The nanobody covered a patch of its target where a glycine-containing loop, stretches of helix and a few neighboring loops presented a mix of acidic, polar and hydrophobic side chains. That target was a putative START-like domain-containing protein from Rosoideae. All structures and outcomes here came from a prediction model rather than measurement, and may not reflect real binding.

Target sequence: MAQIAKIESHAELKSSAEKFYGFFKNNMSSFVQMFPQIFKNFEVVGGGEIRAGSVTKWTYDIGEGVMAAKIKIQALDDGNTSITFLVFEGDLLKVYNSFKAKLQLTKAGNGGSIVKWTLEFEKANANSPDPKIYAEQAIKVSKGIDAYLGRA

Starting nanobody: QVQLQESGGGLVQAGGSLRLSCAASGRTSSIYRMGWFRQAPGKEREFVAAITMLLGRTYDADSVKGRFAISRDNAKNTVYLQMNSLKPEDTAVYYCAASDGLGKYDVEGGYDYWGQGTQVTVSS

A model of the two together, with the target as the first chain:
Amino acid sequence: MAQIAKIESHAELKSSAEKFYGFFKNNMSSFVQMFPQIFKNFEVVGGGEIRAGSVTKWTYDIGEGVMAAKIKIQALDDGNTSITFLVFEGDLLKVYNSFKAKLQLTKAGNGGSIVKWTLEFEKANANSPDPKIYAEQAIKVSKGIDAYLGRA
Amino acid sequence: QVQLQESGGGLVQAGGSLRLSCAASGRTSSIYRMGWFRQAPGKEREFVAAITMLLGRTYDADSVKGRFAISRDNAKNTVYLQMNSLKPEDTAVYYCAASDGLGKYDVEGGYDYWGQGTQVTVSS
């Protein structure tokens, strides 16, 4: 029976929560250059900077061939260093009736942070798999950003 | 690590059918694509078919198109190769393969894990 489910994953980062969050929020357009094996195109519909309610278009490949999505920035919370992404159109909705991702940074000791990705989804069919591949890729991208930010 | 176990090989007359199975175990959540390759005696291993694990997109080599079909059962972490209208030229060891990276679906280098192989022999 289809129902709302969640998968969480996390990683420890060397970057502070504020530094990582600020980079992620303000530099999504750079992900195509930073991770070209994954991200193929990115745009903000209507242009401008990212804010709550922004609609973004992505093309990407996580091992399934090129996929497309429209993603709304459903919430953007600078104070709590979190971003909520709502997938409302695209190939992923062939297997899920709903799909949300939440990025959350929290402080860790020694100036670092913990990144947590929460995927919230409803399977479209009993045979739809859990989206573990998305959780794994989100962590991989997060570690890649962290490594980038560690370069002086 | 991922372990792959093939089954279903055997001897069959030309025109017949076989269904190969490949069960995946271990850290299967990292697998993006699974496929089948085959190797006839004295020849290089060649691509047969592949399927992606999230969307179920399928790819077939031209030599088997219309005769072979790859499918999956996510509940069992298993992929299948249905082989119909078999010809003596299909005689080979068939290998299951899995990828945890971004590689081409139709070359050996696009796959990170391999099974031991299962023999298919098609008699005339």

Residues are numbered sequentially along each chain, without an antibody numbering scheme. Each variant was built on and compared with the best design so far, called the reference, which at first was the starting nanobody.

The predicted effect of Y32W with L102G on binding, judged against the reference, was a reduction. In CDR1, Y32 had rested against the target's I133 and hydrogen-bonded to its Q137, while L102 in CDR3 had lain against target Q37 and I62. Tryptophan is bulkier than tyrosine and lacks its hydroxyl, and glycine has no side chain to pack. The model could not place this variant reliably, so its new contacts were unknown.

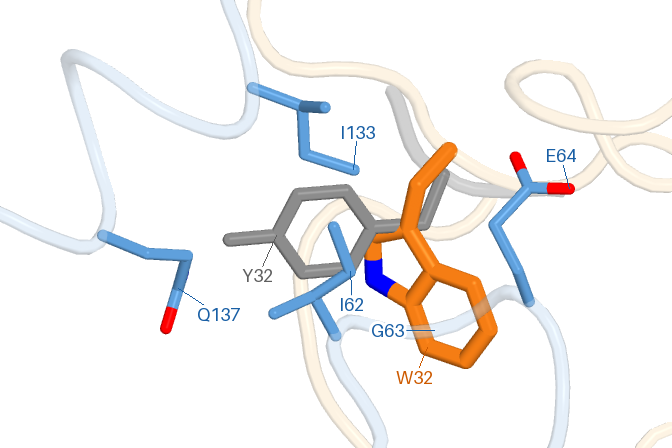
Y32W with the variant overlaid on the earlier pose, showing the old side chain in gray, the new one in orange and target residues, including I133 and Q137, in blue. Here and below, any dashes link polar atoms that lie close in one sampled model; the text counts only contacts that most of the models share.

The model suggested that S29N with L55V hindered recognition of the target. S29 in CDR1 had hydrogen-bonded to target E136. L55 in CDR2 had bonded to target E64 through its backbone and leaned on target M67 with its side chain. Asparagine would move the polar group outward, and valine might fall short of the methionine, but no dependable pose emerged to check either idea.

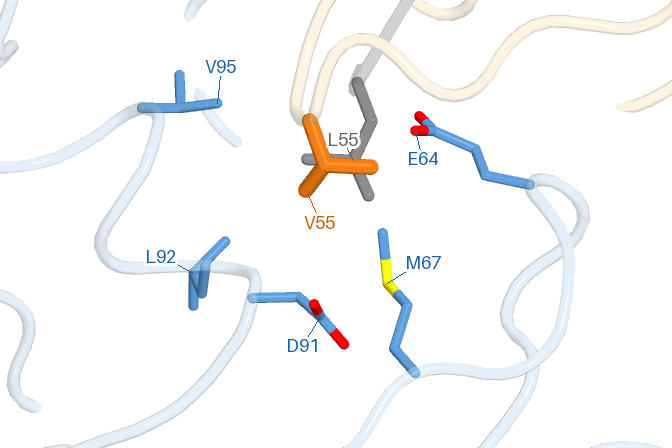
L55V beside target residues E64, M67 and L92.

In silico, the affinity of the S29A, L54V and G56V variant declined relative to the reference. Alanine removed the hydroxyl at 29. In CDR2, L54 had made a backbone hydrogen bond to target E64 and nestled among target E64, Y96, P129 and Y134, while G56 only grazed E64. Two valines, branched close to the backbone, may have strained this loop, though the binding geometry was left uncertain.

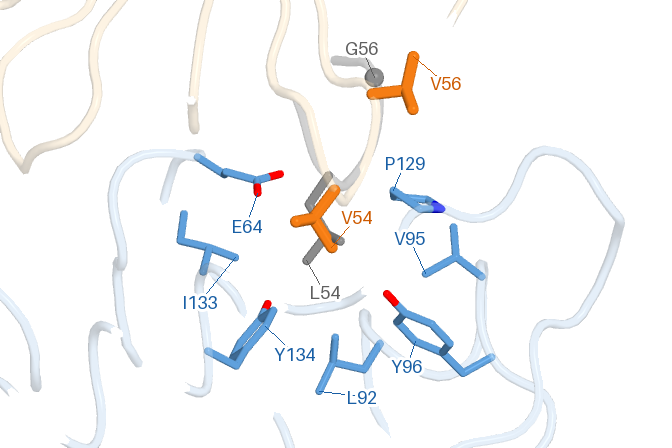
L54V and G56V near target residues E64, Y96, P129 and Y134.

The next variant carried Y32D and L54Y; predicted affinity decreased relative to the reference. Aspartate put a short, charged group where a ring had covered the target's hydrophobic I133, and tyrosine asked the space around L54 to accept something longer and more rigid. Either could have been costly, and the model gave no trustworthy arrangement to distinguish them.

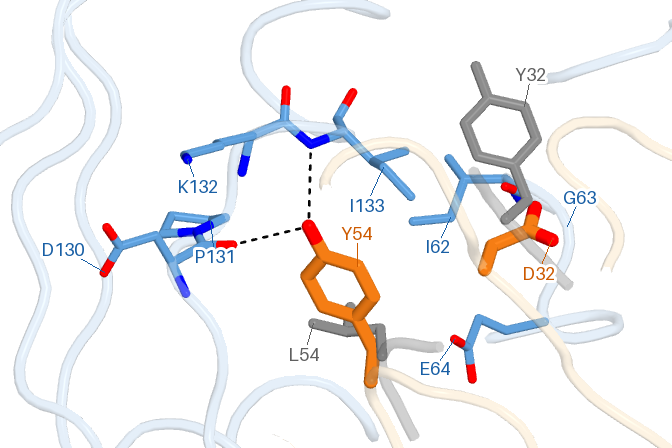
L54Y and Y32D with target residues E64, P131 and I133.

T52R, M53H and R57W together gave a worse binder in the prediction. All three CDR2 residues had engaged the target's E64: T52 by packing and a hydrogen bond, M53 through its own backbone, and R57 by bonding to the backbone of both E64 and V66. Arginine at 52 might seem a natural partner for glutamate, but it is much larger than threonine, and tryptophan at 57 gave up arginine's several hydrogen-bond donors. Where this variant would sit was unresolved.

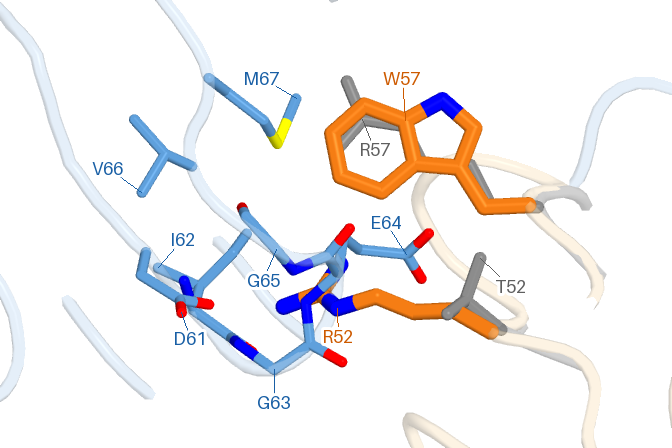
R57W and T52R overlaid on the earlier pose, near target residues E64, G65 and V66.

For Y32G with L55F, the computed effect on binding was a reduction. Glycine stripped away the side chain that had reached target I133 and Q137, while phenylalanine replaced the leucine beside target M67 with a flat ring. Aromatic rings often suit methionine, but with no credible pose there was no evidence that this one fitted.

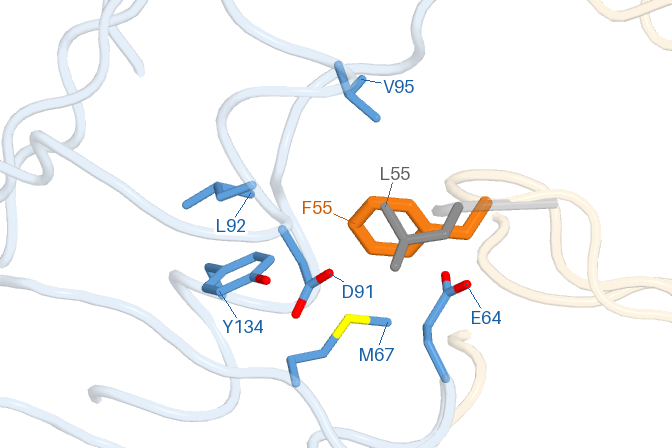
L55F next to target residues M67, L92 and V95.

According to the model, Y32T, T52N and R57H weakened recognition. All three new side chains could form hydrogen bonds, but such bonds depend on distance and direction. Threonine and histidine are shorter than the residues they replaced and may not have reached target Q137 or the backbone of target V66. The complex was too uncertain to tell.

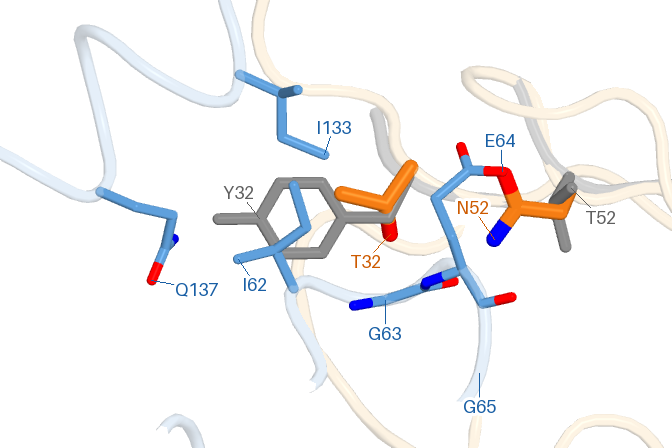
Y32T and T52N overlaid on the earlier pose, with target residues E64, I133 and Q137.

With S30T, T52H and L55I, affinity in silico fell below that of the reference. S30 in CDR1 had only brushed target E136, and isoleucine kept leucine's size while moving its branch. The largest change was the histidine ring at 52, which may have crowded target E64, although the model again failed to settle on a placement.

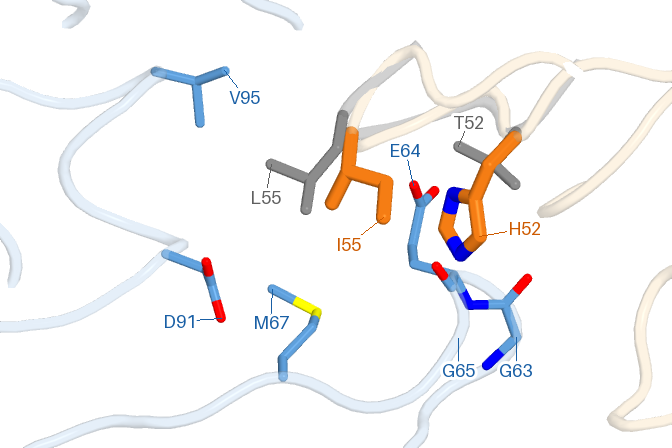
L55I and T52H overlaid on the earlier pose, near target residues E64, G65 and M67.

Another variant combined M53S, L54Y and R57P; expected affinity was lower than the reference's. Serine could in principle keep the backbone bond from 53 to target E64. Proline, however, could not reproduce the bonds made by arginine's side chain and would constrain CDR2, while tyrosine added bulk at 54. No reliable contacts were available to apportion the loss.

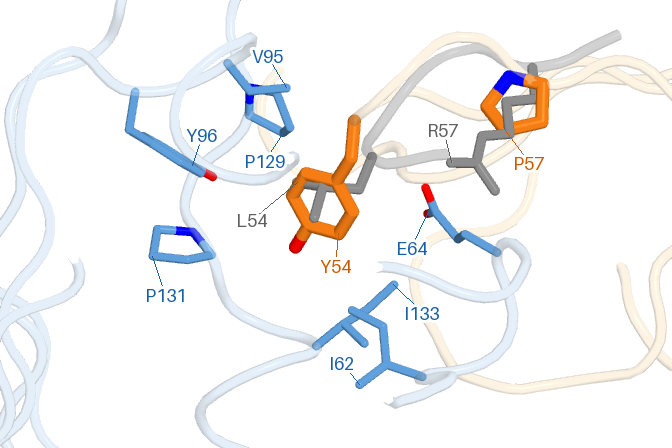
L54Y and R57P with target residues E64, Y96 and P129.

Y32L with T52Y made a poorer predicted binder. Leucine kept a hydrophobic surface for target I133 but had no polar group for target Q137, and tyrosine was far larger than the threonine that had lain against target E64. These remained chemical suspicions, since the pose was doubtful.

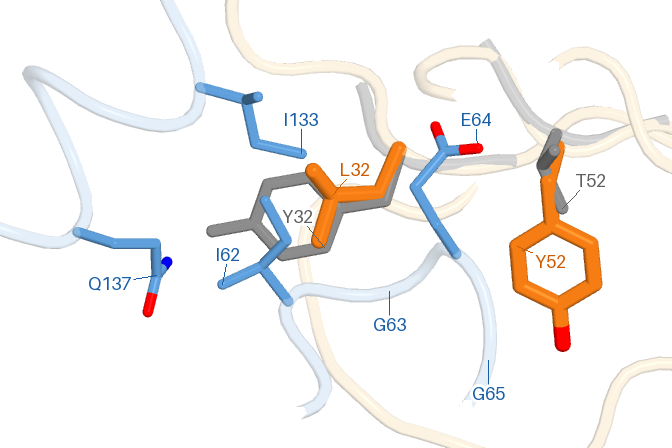
Y32L and T52Y overlaid on the earlier pose, beside target residues E64, I133 and Q137.

The modelled effect of T52V with L54Y was a reduction in binding. Valine has nearly threonine's shape, so the main change at 52 was the loss of a hydroxyl that could bond to target E64. This variant also lacked a convincing pose. L54Y had now fared worse alongside three different sets of substitutions, which cast suspicion on it without isolating it.

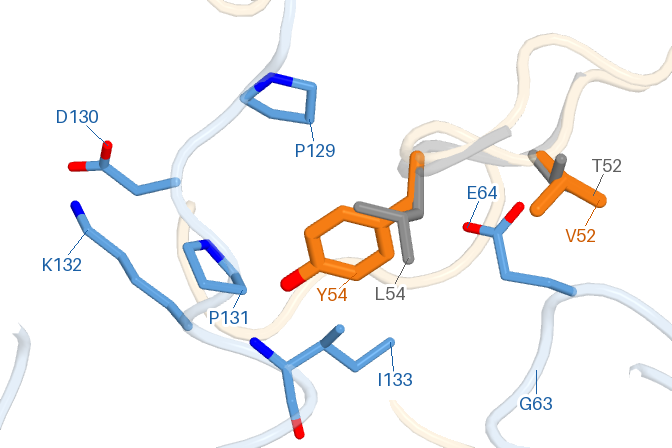
L54Y and T52V near target residues E64, P129 and P131.

The model suggested that M53F with L102S greatly enhanced recognition, and this variant became the reference. Neither new residue explained the gain directly. F53 lost the backbone bond to target E64 and only skimmed E64 and P129, while S102 made no consistent contact.

Instead, the nanobody shifted, and Y105 in CDR3 moved against target I38 and I62 and hydrogen-bonded to target Q137. It also lay against target Q37, thereby taking over both of L102's former partners. Removing the leucine may have made room for this, but the contribution of F53 could not be separated.

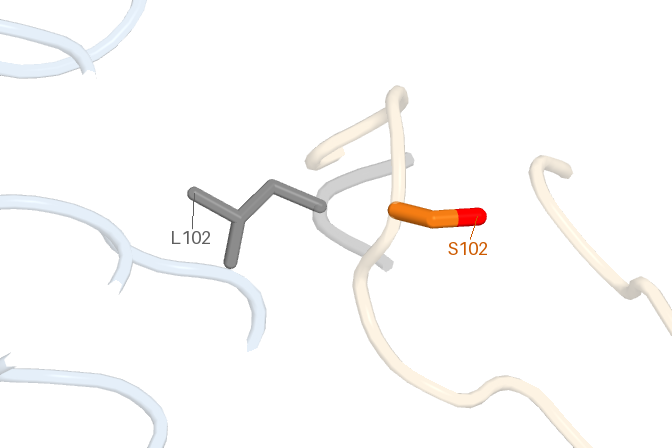
L102S with the earlier binder overlaid on the variant's pose, with no target residue near enough to be drawn.

In silico, the affinity of the I31Q, F53M and Y105F variant improved greatly over the reference. All three substitutions were carried forward, along with S102. The nanobody shifted again, and the restored M53 regained its backbone bond to target E64. Q31 in CDR1 lightly touched target I133, whereas I31 had made no lasting contact. F105, lacking a hydroxyl, gave up tyrosine's bonds to target Q137 and K140 and settled against target E64 and G65, where the absence of a glycine side chain can let a ring lie close to the backbone.

In CDR1, S30 gained a hydrogen bond to target E136, and Y32 packed against target G63 and bonded to Q137. One reading is that Y105F freed that glutamine for Y32, though no variant tested it alone. The gain came even though T52 lost its hydrogen bond to target E64, and L54 and L55 stopped packing against that residue.

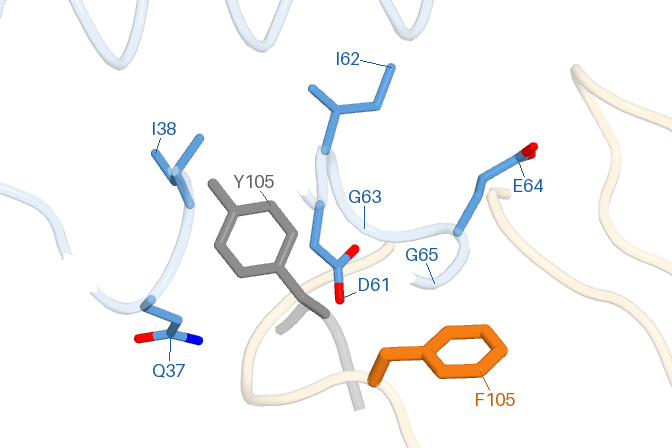
Y105F with target residues Q37, I62, E64 and G65.

The next variant carried Y32F and R57K; predicted affinity dropped sharply relative to the reference. Both substitutions looked conservative, yet each removed specific polar contacts. F32 still lay against target G63 and I133, but lost tyrosine's hydrogen bonds to target E136 and Q137 and its packing against I62 and Q137.

R57 had formed a salt bridge with target D91 while also bonding to the backbone of target V66. K57 did neither and merely grazed target E64, suggesting that arginine's broad guanidinium group mattered beyond its charge. L55 also lost contact with target L92.

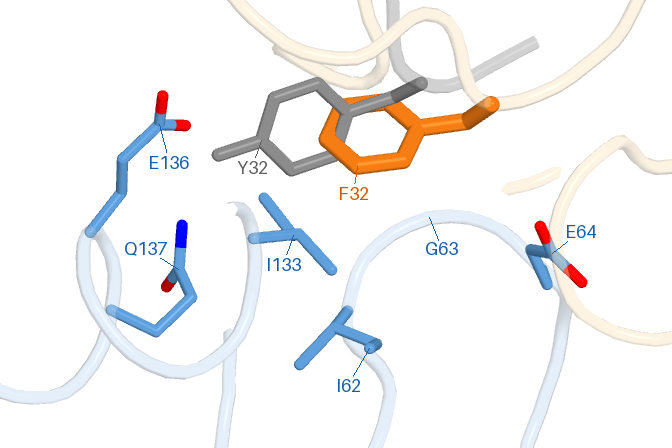
Y32F among target residues G63, I133, E136 and Q137.

S102Y with F105K gave a much worse binder in the model. Where serine had made no regular contact, Y102 spread across target Q37, D61, I62, G63 and Q137, and hydrogen-bonded to Q137. But K105 found no stable partner, despite the acidic target E64 that F105 had touched. Y32 also lost its packing against Q137, possibly displaced by the new tyrosine, while L54 left target P131 and L55 left target L92. A well-connected new residue did not guarantee a better interface.

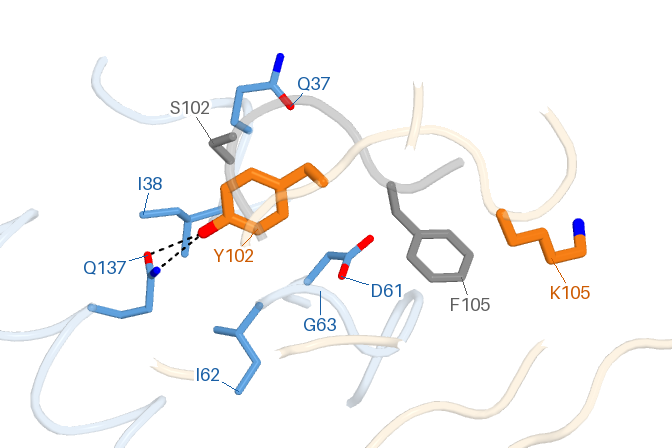
S102Y and F105K with the earlier binder overlaid on the variant's pose, near target residues Q37, I62 and Q137.

The predicted effect of L54G with F105I, judged against the reference, was a large reduction in binding. G54 kept the backbone bond to target E64 but lost leucine's packing against target Y96, P131 and Y134. I105, though hydrophobic, did not maintain the ring's contact with target E64 and G65. The nanobody shifted, L55 moved onto target K94 and V95, and the bonds from Y32 to target Q137 and from M53 to target E64 disappeared. The two lost side chains had probably helped hold the pose together.

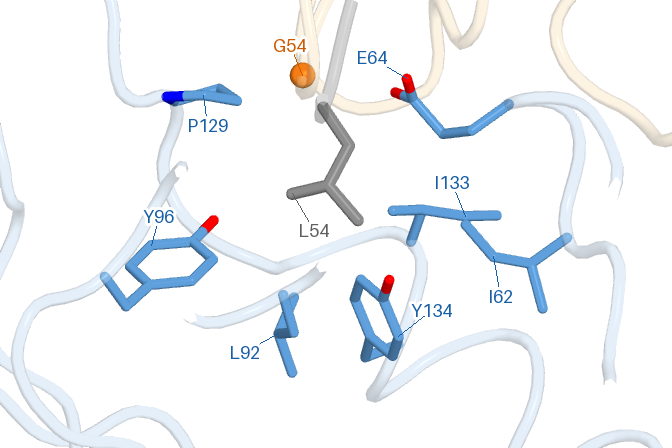
L54G beside target residues E64, Y96 and Y134.

The best design overall was therefore the one carrying I31Q, L102S and Y105F, with methionine back at 53. It was predicted to bind far better than the starting nanobody, and its modelled interface was confident.

Final nanobody: QVQLQESGGGLVQAGGSLRLSCAASGRTSSQYRMGWFRQAPGKEREFVAAITMLLGRTYDADSVKGRFAISRDNAKNTVYLQMNSLKPEDTAVYYCAASDGSGKFDVEGGYDYWGQGTQVTVSS

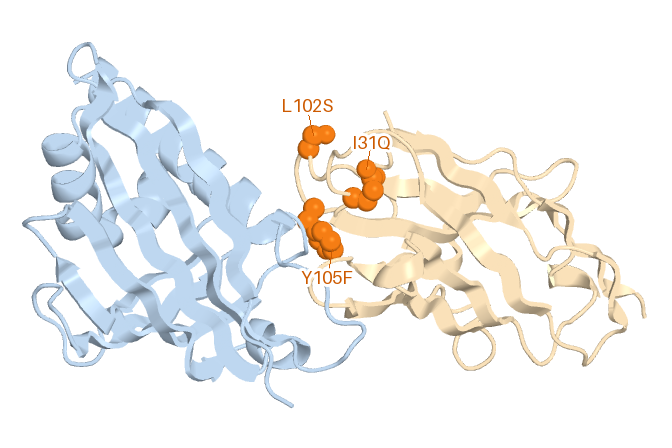
The whole final complex, with the target in pale blue, the nanobody in pale orange and the side chains that differ from the start as orange spheres.

For this target, the predictions favored a CDR2 whose backbone at 53 to 55 bonded to target E64. Around that anchor they favored leucine at 54 against target Y96, P131 and Y134, leucine at 55 against target M67 and L92, and arginine at 57 to reach both target D91 and the V66 backbone. Threonine at 52 packed against E64, but its hydrogen bond was a poor guide, returning in three much weaker predicted binders. Framework residues R72 and N74 added bonds to target N127.

In CDR1, the predictions favored tyrosine at 32, with its ring on target I133 and its hydroxyl available to E136 and Q137, supported by serine at 30. In CDR3, they favored a small residue at 102 and an aromatic ring at 105, with phenylalanine in the best design. They argued against removing the hydroxyl at 32, shrinking or enlarging 54, exchanging arginine for lysine at 57, and placing lysine or isoleucine at 105. Because substitutions always came in groups, these preferences describe combinations more firmly than any single residue.